The target is an HxlR family transcriptional regulator from Cytophagales: MTRNVCLRNPQPIHDTLELVGGKWKMVILATLLERGDLRFGELQRAVGDITPRILSHELKQLEENKMITRRVYDTSPITVEYGITAYGRTLETVIVALFEWGVTHRQTIMHENAAETPEAGVKASSPFD

The starting design is a 73-residue minibinder: SEVEELEEEIKNLISEYGKKADDPRHDEIMSLGLTFYAIFLIFKRMKTERGKRLMKELREEFDLYVREVRASQ

Co-folded model of the target and the binder:
Amino acid sequence: MTRNVCLRNPQPIHDTLELVGGKWKMVILATLLERGDLRFGELQRAVGDITPRILSHELKQLEENKMITRRVYDTSPITVEYGITAYGRTLETVIVALFEWGVTHRQTIMHENAAETPEAGVKASSPFD
Amino acid sequence: SEVEELEEEIKNLISEYGKKADDPRHDEIMSLGLTFYAIFLIFKRMKTERGKRLMKELREEFDLYVREVRASQ
Repeated sequence: MTRNVCLRNPQPIHDTLELVGGKWKMVILATLLERGDLRFGELQRAVGDITPRILSHELKQLEENKMITRRVYDTSPITVEYGITAYGRTLETVIVALFEWGVTHRQTIMHENAAETPEAGVKASSPFD
Repeated sequence: SEVEELEEEIKNLISEYGKKADDPRHDEIMSLGLTFYAIFLIFKRMKTERGKRLMKELREEFDLYVREVRASQ
């Protein structure tokens, strides 16, 4: 397997797009943000419709990317929990910005389409309003 | 509450289409549904007026998407 580590590290937008573009990664992170640290089964149930094999795979990738930590507690029996890191929380701002941009984009497209029809501006303020 | 209703509706879309693996739109609808749910959970944490506005906008975007999904059946 060829690894292109130096090129991957100078390409931060590519790394970001891989994280946000995954089917499960964003909902896993958002669940941990909202509910705090969770055990594997609790996380699986909260995310819904994810198999244990897929969840395990996604958690390994998120841990490798420093987005989550896996914590082992000395309890009887041993407890393992997953939690979002301070670094992982920084994606919250990115997601909010992407959503806000998307709403503005849709409104822009809808405004351009309405401006092409003659009746688009019939919110005429009446001088009697 | 309106927040609880939106959460339930998003989860229902995900659950409904999770059962329809044979629908040719299954992967798209599941992916977008899970995206809506992730964004919902983030906005739910925002207790500010900005967060309330974002949640309302999310409701509007979700309603538009559901209408498109239903129109294409």

The site is mostly helical. The binder's second helix lies along target residues Lys23 to Glu34 and reaches across to target Glu92, Ile95 and Val96. Its third helix covers target Glu100, Val103 and Arg106, and both helices close around target Phe99.

Every structure here is predicted, and every binding verdict is computed from those models rather than measured. Each candidate makes substitutions in the parent, the best binder so far. Residues belong to the binder unless marked as the target's.

Is p.Met30Leu something I'd regret ordering?

Result: Probably, as predicted binding gets much worse. Met30, on the second helix, only grazes target Lys23 and Asp49, yet the leucine variant has no reliable placement on the target. Such light contacts don't explain so large a loss.

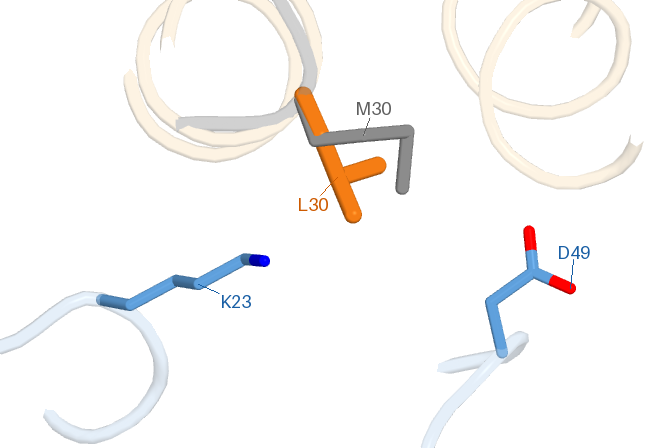
p.Met30Leu overlaid on the parent's pose near target Lys23 and Asp49, with the old side chain gray, the new one orange and target residues blue. Each close-up shows one of several predicted models, with close polar atoms joined by dashes; the description keeps to bonds found in a majority of the models.

Does p.Leu58Tyr help, hurt or make no difference?

Result: It hurts predicted binding badly. Leu58, on the third helix, rests against target Phe99, and with tyrosine no convincing complex emerges. The larger ring and its polar hydroxyl may fit poorly there.

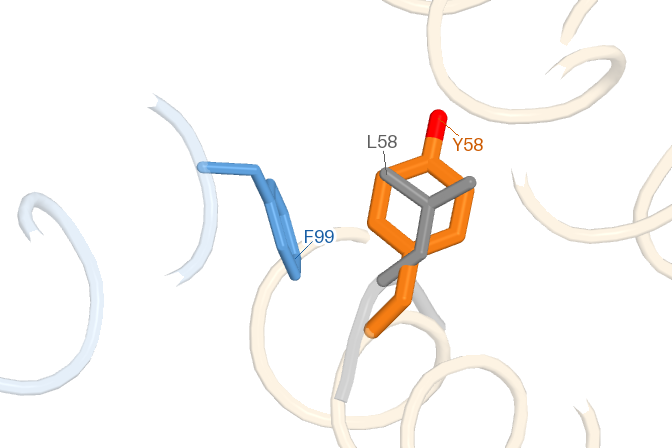
p.Leu58Tyr overlaid on the parent's pose beside target Phe99.

Is p.Ile42Met + p.Arg45Phe + p.Leu58Glu a stronger binder?

Result: No, it is predicted to be far weaker, with no dependable binding mode. In the parent, Ile42 touches target Glu92 and Ile95, Arg45 forms a salt bridge with that glutamate, and Leu58 meets target Phe99. Losing the charge pair or putting an acid against the ring could each be costly, but the effects aren't separated.

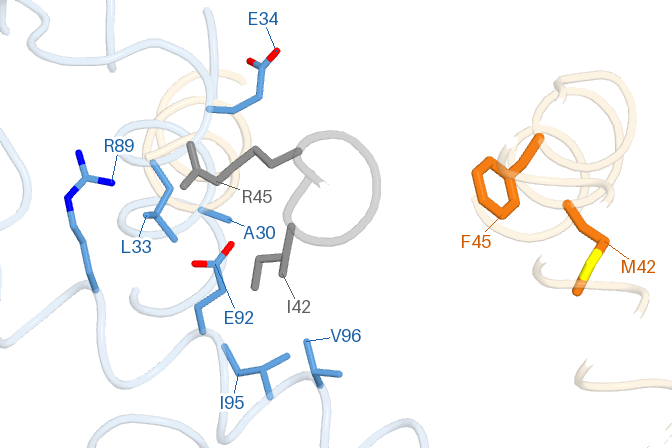
p.Ile42Met and p.Arg45Phe overlaid on the parent's pose near target Leu33, Glu92 and Ile95.

Would I regret ordering p.Tyr37Lys?

Result: No, it improves predicted binding. Tyr37, on the second helix, only brushes target Val27, Arg35 and Ala46. Lysine settles against target Val27 and hydrogen-bonds to the backbone of target Ala46 and Val47. Its flexible carbon chain and terminal amine probably suit a greasy surface bordered by carbonyls. Elsewhere, Met30 gains packing against target Lys23, and Lys11 no longer sits near the like-charged target Arg35. This candidate becomes the parent.

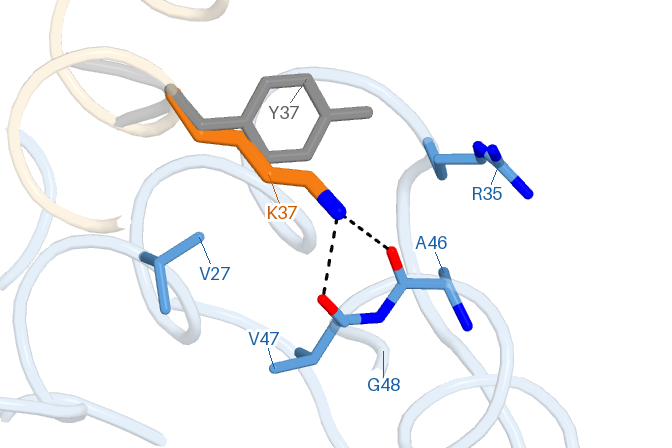
p.Tyr37Lys with target Val27, Arg35, Ala46 and Val47.

How does p.Met30Val + p.Lys37Tyr rate: helpful, harmful or neutral?

Result: Very harmful in the prediction, which can't settle on a complex. Met30 had been lying against target Lys23 and Trp24, and restoring tyrosine removes the amine that bonds to the target backbone. That reversal probably contributes, though valine, shorter and less suited to helices, may too.

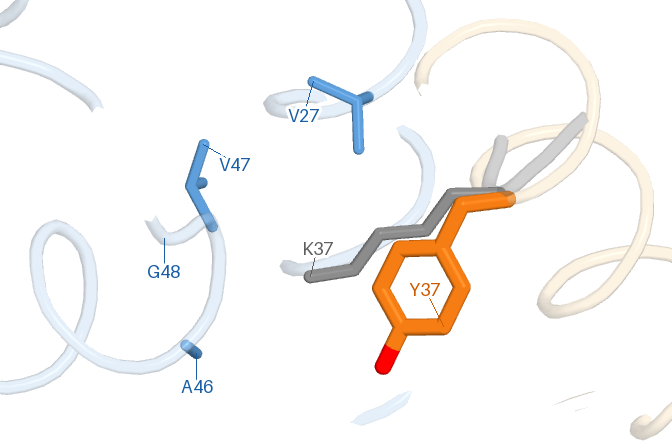
p.Lys37Tyr overlaid on the parent's pose near target Val27, Ala46 and Val47.

Does p.Glu57Leu + p.Leu58Glu + p.Tyr65Val bind more strongly?

Result: No, modelled binding is far weaker and the docking is uncertain. On the parent's third helix, Glu57 and Leu58 both touch target Phe99, while Tyr65 makes no lasting contact. A charge replacing Leu58 is a plausible culprit, but it isn't tested alone.

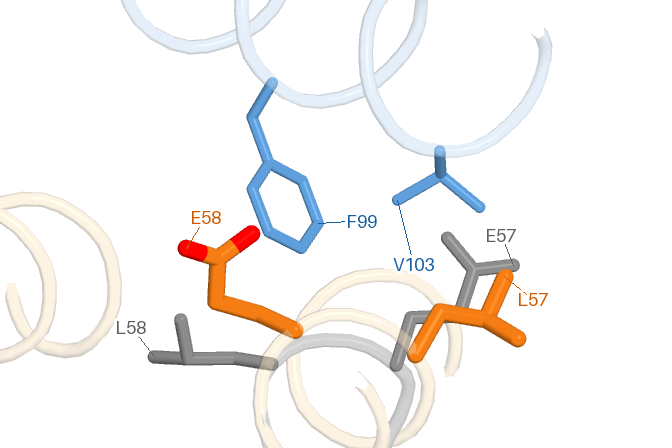
p.Glu57Leu and p.Leu58Glu overlaid on the parent's pose near target Phe99 and Val103.

Is p.Arg45Trp + p.Leu54Val + p.Glu57Arg an order I'd regret?

Result: Probably, since computed binding drops sharply and no trustworthy complex forms. Tryptophan cannot reproduce Arg45's salt bridge to target Glu92. Valine shortens the side chain lying on target Phe99 and Glu100, and Arg57 reverses a charge beside that same ring. Any of these could contribute.

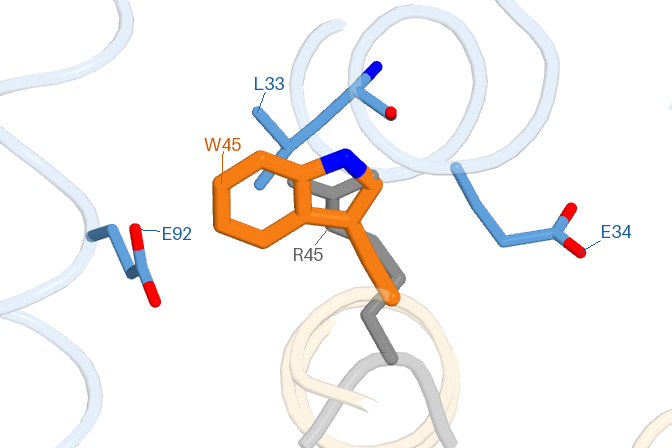
p.Arg45Trp with target Leu33, Glu34 and Glu92.

Does p.Glu28Asp + p.Leu34Arg + p.Leu41Arg help, hurt or do neither?

Result: It hurts predicted binding greatly, despite new polar contacts along the second helix. Position 28 stays off the interface. Arg34 keeps leucine's contacts with target Lys23 and Trp24 and adds a backbone hydrogen bond. Leu41 had covered target Ala30, Thr31 and Glu34; Arg41 hydrogen-bonds to target Thr31 and Ala46 and pairs with target Glu34, but also approaches target Arg35. Elsewhere, Arg45 nears target Arg89, and Met30 and Glu61 lose some packing. Repulsion and the cost of burying charges may outweigh the added bonds.

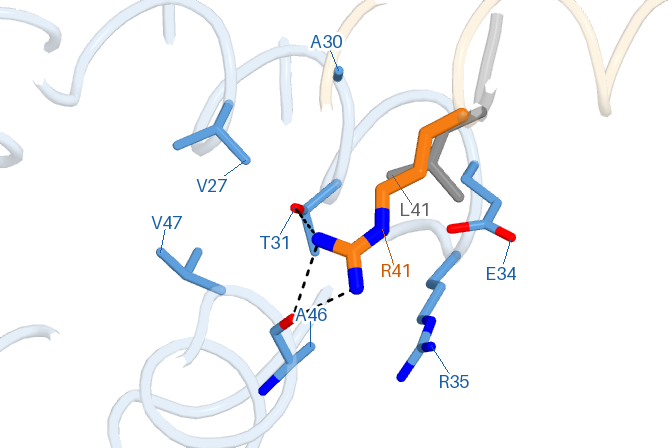
p.Leu41Arg with target Ala30, Thr31, Glu34, Arg35 and Ala46.

Is the p.Arg45Asn variant a stronger binder?

Result: No, it is expected to be much weaker, and its position on the target is unresolved. Arg45 lies against target Leu33 and Glu34, hydrogen-bonds to that leucine's backbone and pairs with target Glu92. Asparagine is neutral and probably too short to do these jobs.

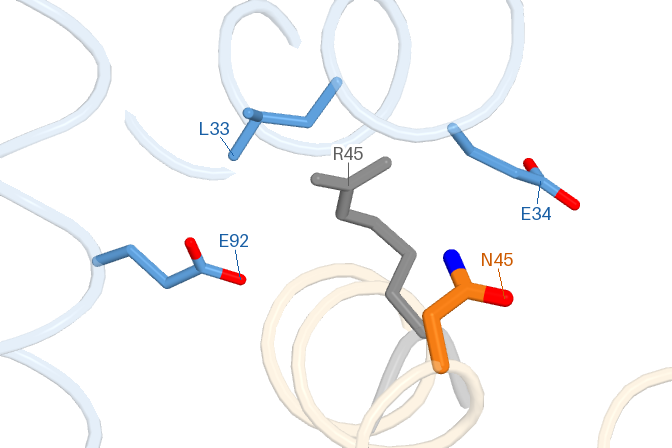
p.Arg45Asn overlaid on the parent's pose near target Leu33, Glu34 and Glu92.

Would I be sorry to order p.Leu41Phe + p.Leu54Lys + p.Glu61Tyr?

Result: Probably, as modelled binding gets far worse, with no clear docking. A bulky ring replaces the leucine against target Ala30 and Thr31, a charge replaces the leucine on target Phe99, and the acid that pairs with target Arg106 disappears. This candidate alone can't apportion the damage.

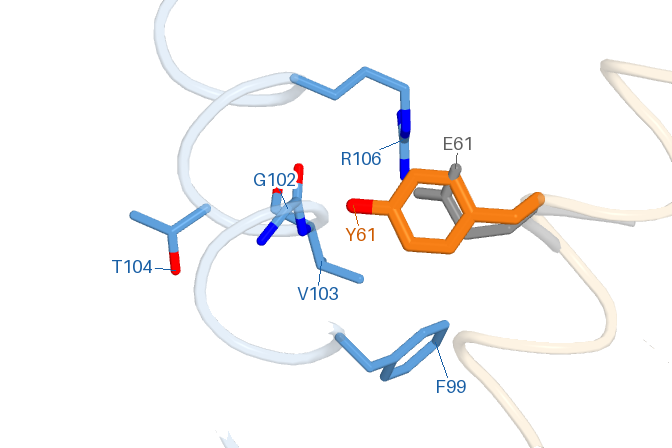
p.Glu61Tyr overlaid on the parent's pose near target Phe99, Val103 and Arg106.

How does p.Glu61Tyr rate alone: helpful, harmful or neutral?

Result: Neutral, with predicted binding about the same. Tyrosine still touches target Val103 and Arg106, but gives up the salt bridge and the contact with target Phe99, while Met30 loses its packing against target Lys23. The bridge seems replaceable, which points suspicion at the two leucine substitutions in the previous candidate. The parent keeps Glu61.

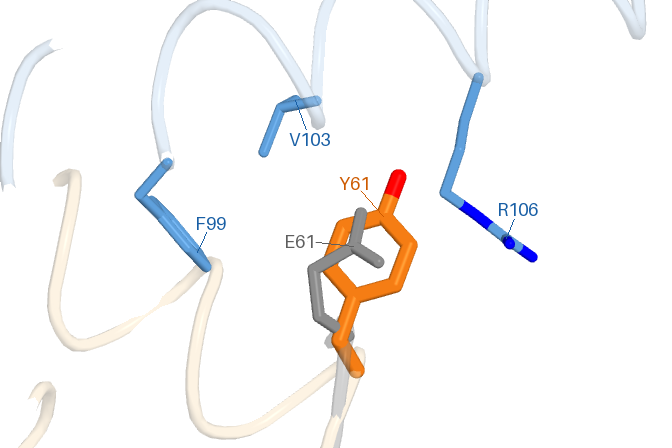
p.Glu61Tyr with target Phe99, Val103 and Arg106.

Does p.Met30Leu + p.Gly33Leu + p.Ile42Val make a stronger binder?

Result: Yes, it is predicted to be stronger. Leu30 touches target Lys23 but no longer target Trp24, and Val42 keeps isoleucine's contacts with target Glu92 and Ile95. Asp27 gains a salt bridge to target Lys23, while Glu61 loses touch with target Val103. Binder position 33 has no persistent target contact before or after, though replacing glycine may steady the second helix.

No single substitution can take the credit. Notably, p.Met30Leu did badly alone in the starting design, so its surroundings appear to matter. All three pass into the new parent.

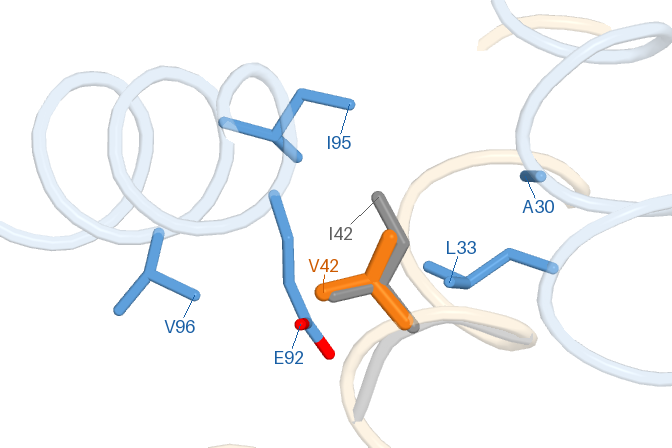
p.Ile42Val with target Glu92, Ile95 and Val96.

Does p.Glu28Lys + p.Glu57Leu help, hurt or leave things unchanged?

Result: It helps predicted binding. Position 28 remains away from the target, and Leu57 touches target Phe99 as glutamate did. Leucine may be a better neighbor for that ring, or the changed charge may matter; the contacts don't decide it. Both substitutions are carried forward, and p.Glu57Leu now looks an unlikely cause of the earlier loss alongside p.Leu58Glu.

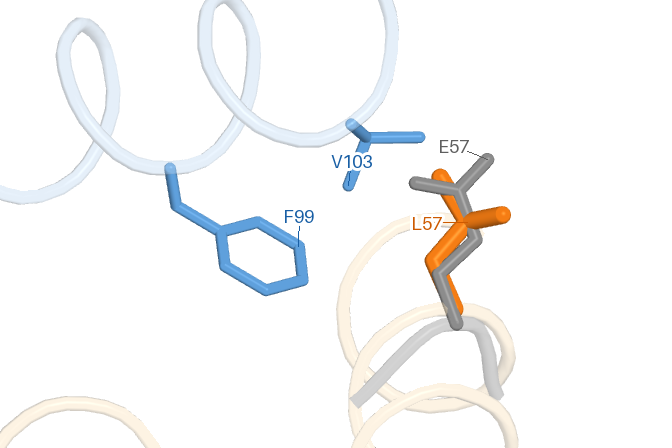
p.Glu57Leu with target Phe99 and Val103.

Is p.Val42Arg + p.Phe43Met + p.Glu61Asp something I'd regret ordering?

Result: Probably, because computed binding falls steeply and the complex is poorly defined. Arginine brings bulk and charge to where valine meets target Glu92 and Ile95. Methionine removes the ring against target Val96 and Phe99, and aspartate shortens the reach toward target Arg106. Their individual costs are unknown.

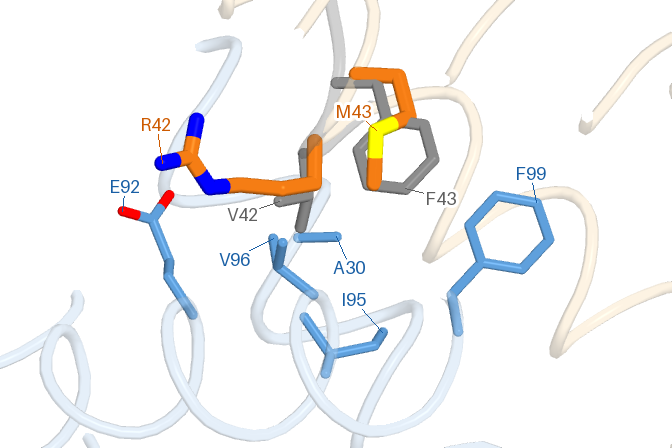
p.Val42Arg and p.Phe43Met with target Glu92, Ile95, Val96 and Phe99.

Is the p.Leu58Ala variant a stronger binder?

Result: No, it is predicted to be much weaker. Alanine still touches target Phe99, but Glu61 stops doing so. New packing of Thr35 on target Met26 and Lys44 on target Glu34 doesn't compensate. With both alanine and tyrosine faring poorly, this position seems to need something close to leucine's size and shape.

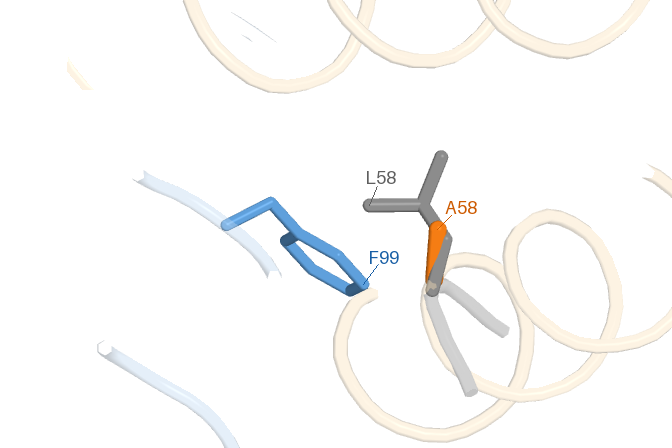
p.Leu58Ala beside target Phe99.

Would I regret an order for p.Leu41Asn + p.Phe43Leu + p.Arg50Trp?

Result: Probably, as expected binding is far worse and no credible arrangement appears. The substitutions make the contact with target Ala30 polar, shrink the side chain on target Val96 and Phe99, and remove Arg50's salt bridge to target Glu100. Each is a possible cause.

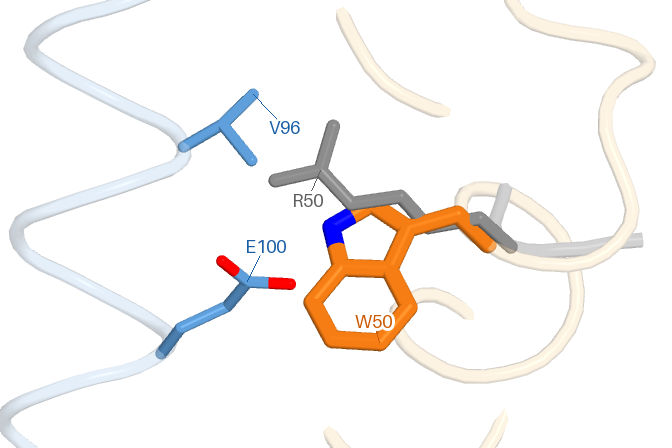
p.Arg50Trp overlaid on the parent's pose near target Val96 and Glu100.

Is p.Arg50Leu helpful, harmful or neutral?

Result: Very harmful to modelled binding, leaving the binder without a reliable placement. Arg50, early in the third helix, pairs with target Glu100, which leucine cannot do. Since this substitution comes alone, it suggests that the charge pair is an important anchor.

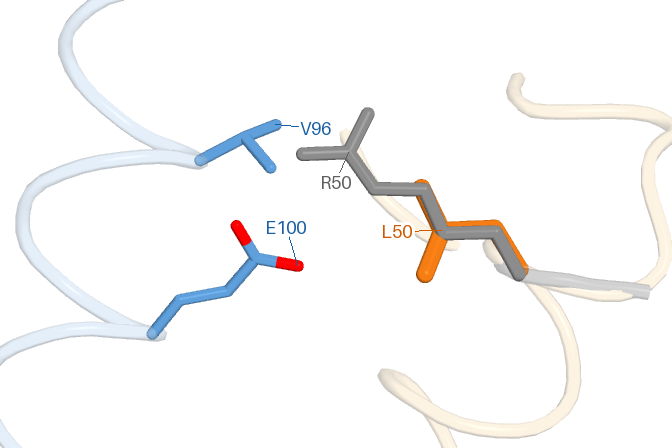
p.Arg50Leu overlaid on the parent's pose near target Val96 and Glu100.

Does p.Phe43Tyr + p.Arg45Gln bind more tightly?

Result: No, its predicted binding is far weaker. Tyr43 retains the contacts with target Val96 and Phe99. Gln45 touches target Glu34 but loses arginine's bonds to target Leu33 and Glu92. Leu54 also slips off target Phe99, although Lys44 and Glu61 gain some packing. The lost arginine is a likely cause, given p.Arg45Asn, but tyrosine's hydroxyl may share the blame.

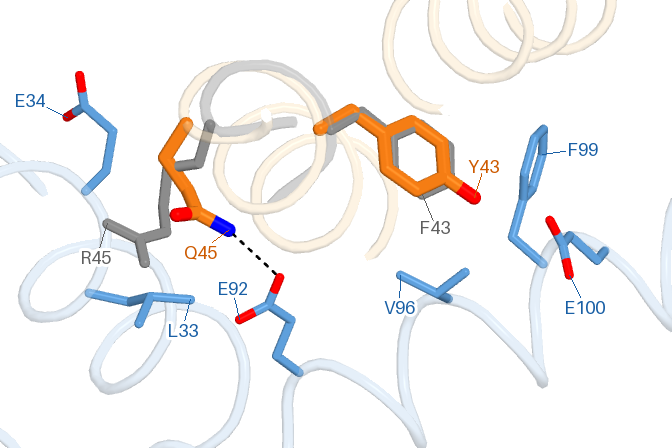
p.Phe43Tyr and p.Arg45Gln with target Leu33, Glu34, Glu92, Val96 and Phe99.

Is p.Leu34Pro + p.Phe43Lys + p.Leu58Ile one I'd regret ordering?

Result: Probably, since computed binding is much worse, with no well-defined complex. Proline may disrupt the helix where Leu34 meets target Lys23 and Trp24. Lysine puts a charge by target Val96 and Phe99, and isoleucine reshapes another contact with that ring. None is isolated here.

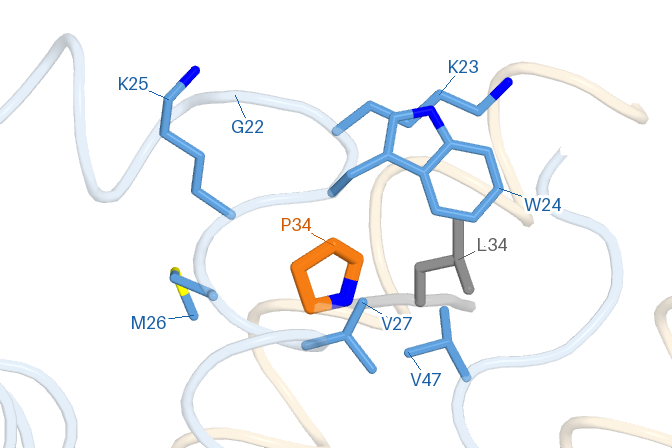
p.Leu34Pro overlaid on the parent's pose near target Lys23, Trp24 and Val27.

The best design overall carries p.Glu28Lys + p.Met30Leu + p.Gly33Leu + p.Tyr37Lys + p.Ile42Val + p.Glu57Leu. Its interface is modelled with confidence, and it is predicted to bind far better than the starting design.

Its sequence is: SEVEELEEEIKNLISEYGKKADDPRHDKILSLLLTFKAIFLVFKRMKTERGKRLMKLLREEFDLYVREVRASQ

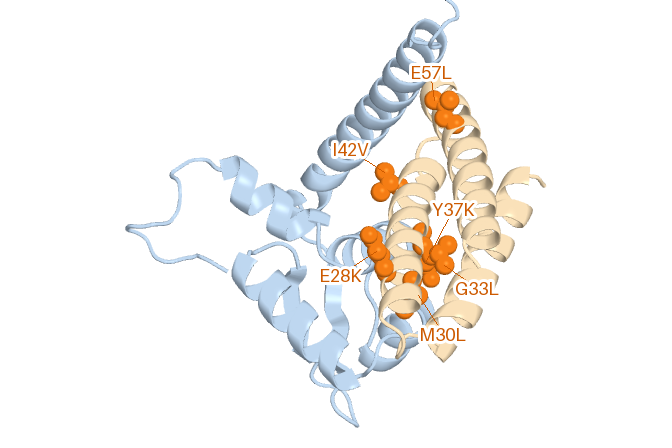
The whole final complex, with the target pale blue, the binder pale orange and side chains that differ from the start as orange spheres.

So what does this target want? The predictions favor a hydrophobic cradle around target Phe99, built from Ile39, Phe43, Leu54, Leu57 and Leu58. The evidence is clearest at position 58, where leucine beats both a smaller and a larger side chain. Along the second helix, Leu34, Ala38, Leu41 and Val42 extend the nonpolar face, though none was changed alone.

Around that core, the predictions favor long, positive side chains with specific partners: Lys37 for the backbone of target Ala46 and Val47, Arg45 for target Glu92 and the backbone of target Leu33, and Arg50 for target Glu100. Position 61 is more forgiving, accepting glutamate or tyrosine.

The models argue against replacing either anchoring arginine with a neutral residue or resizing Leu58. Less directly, they also argue against putting charges or proline into the nonpolar face, even when a new charged side chain brings extra hydrogen bonds.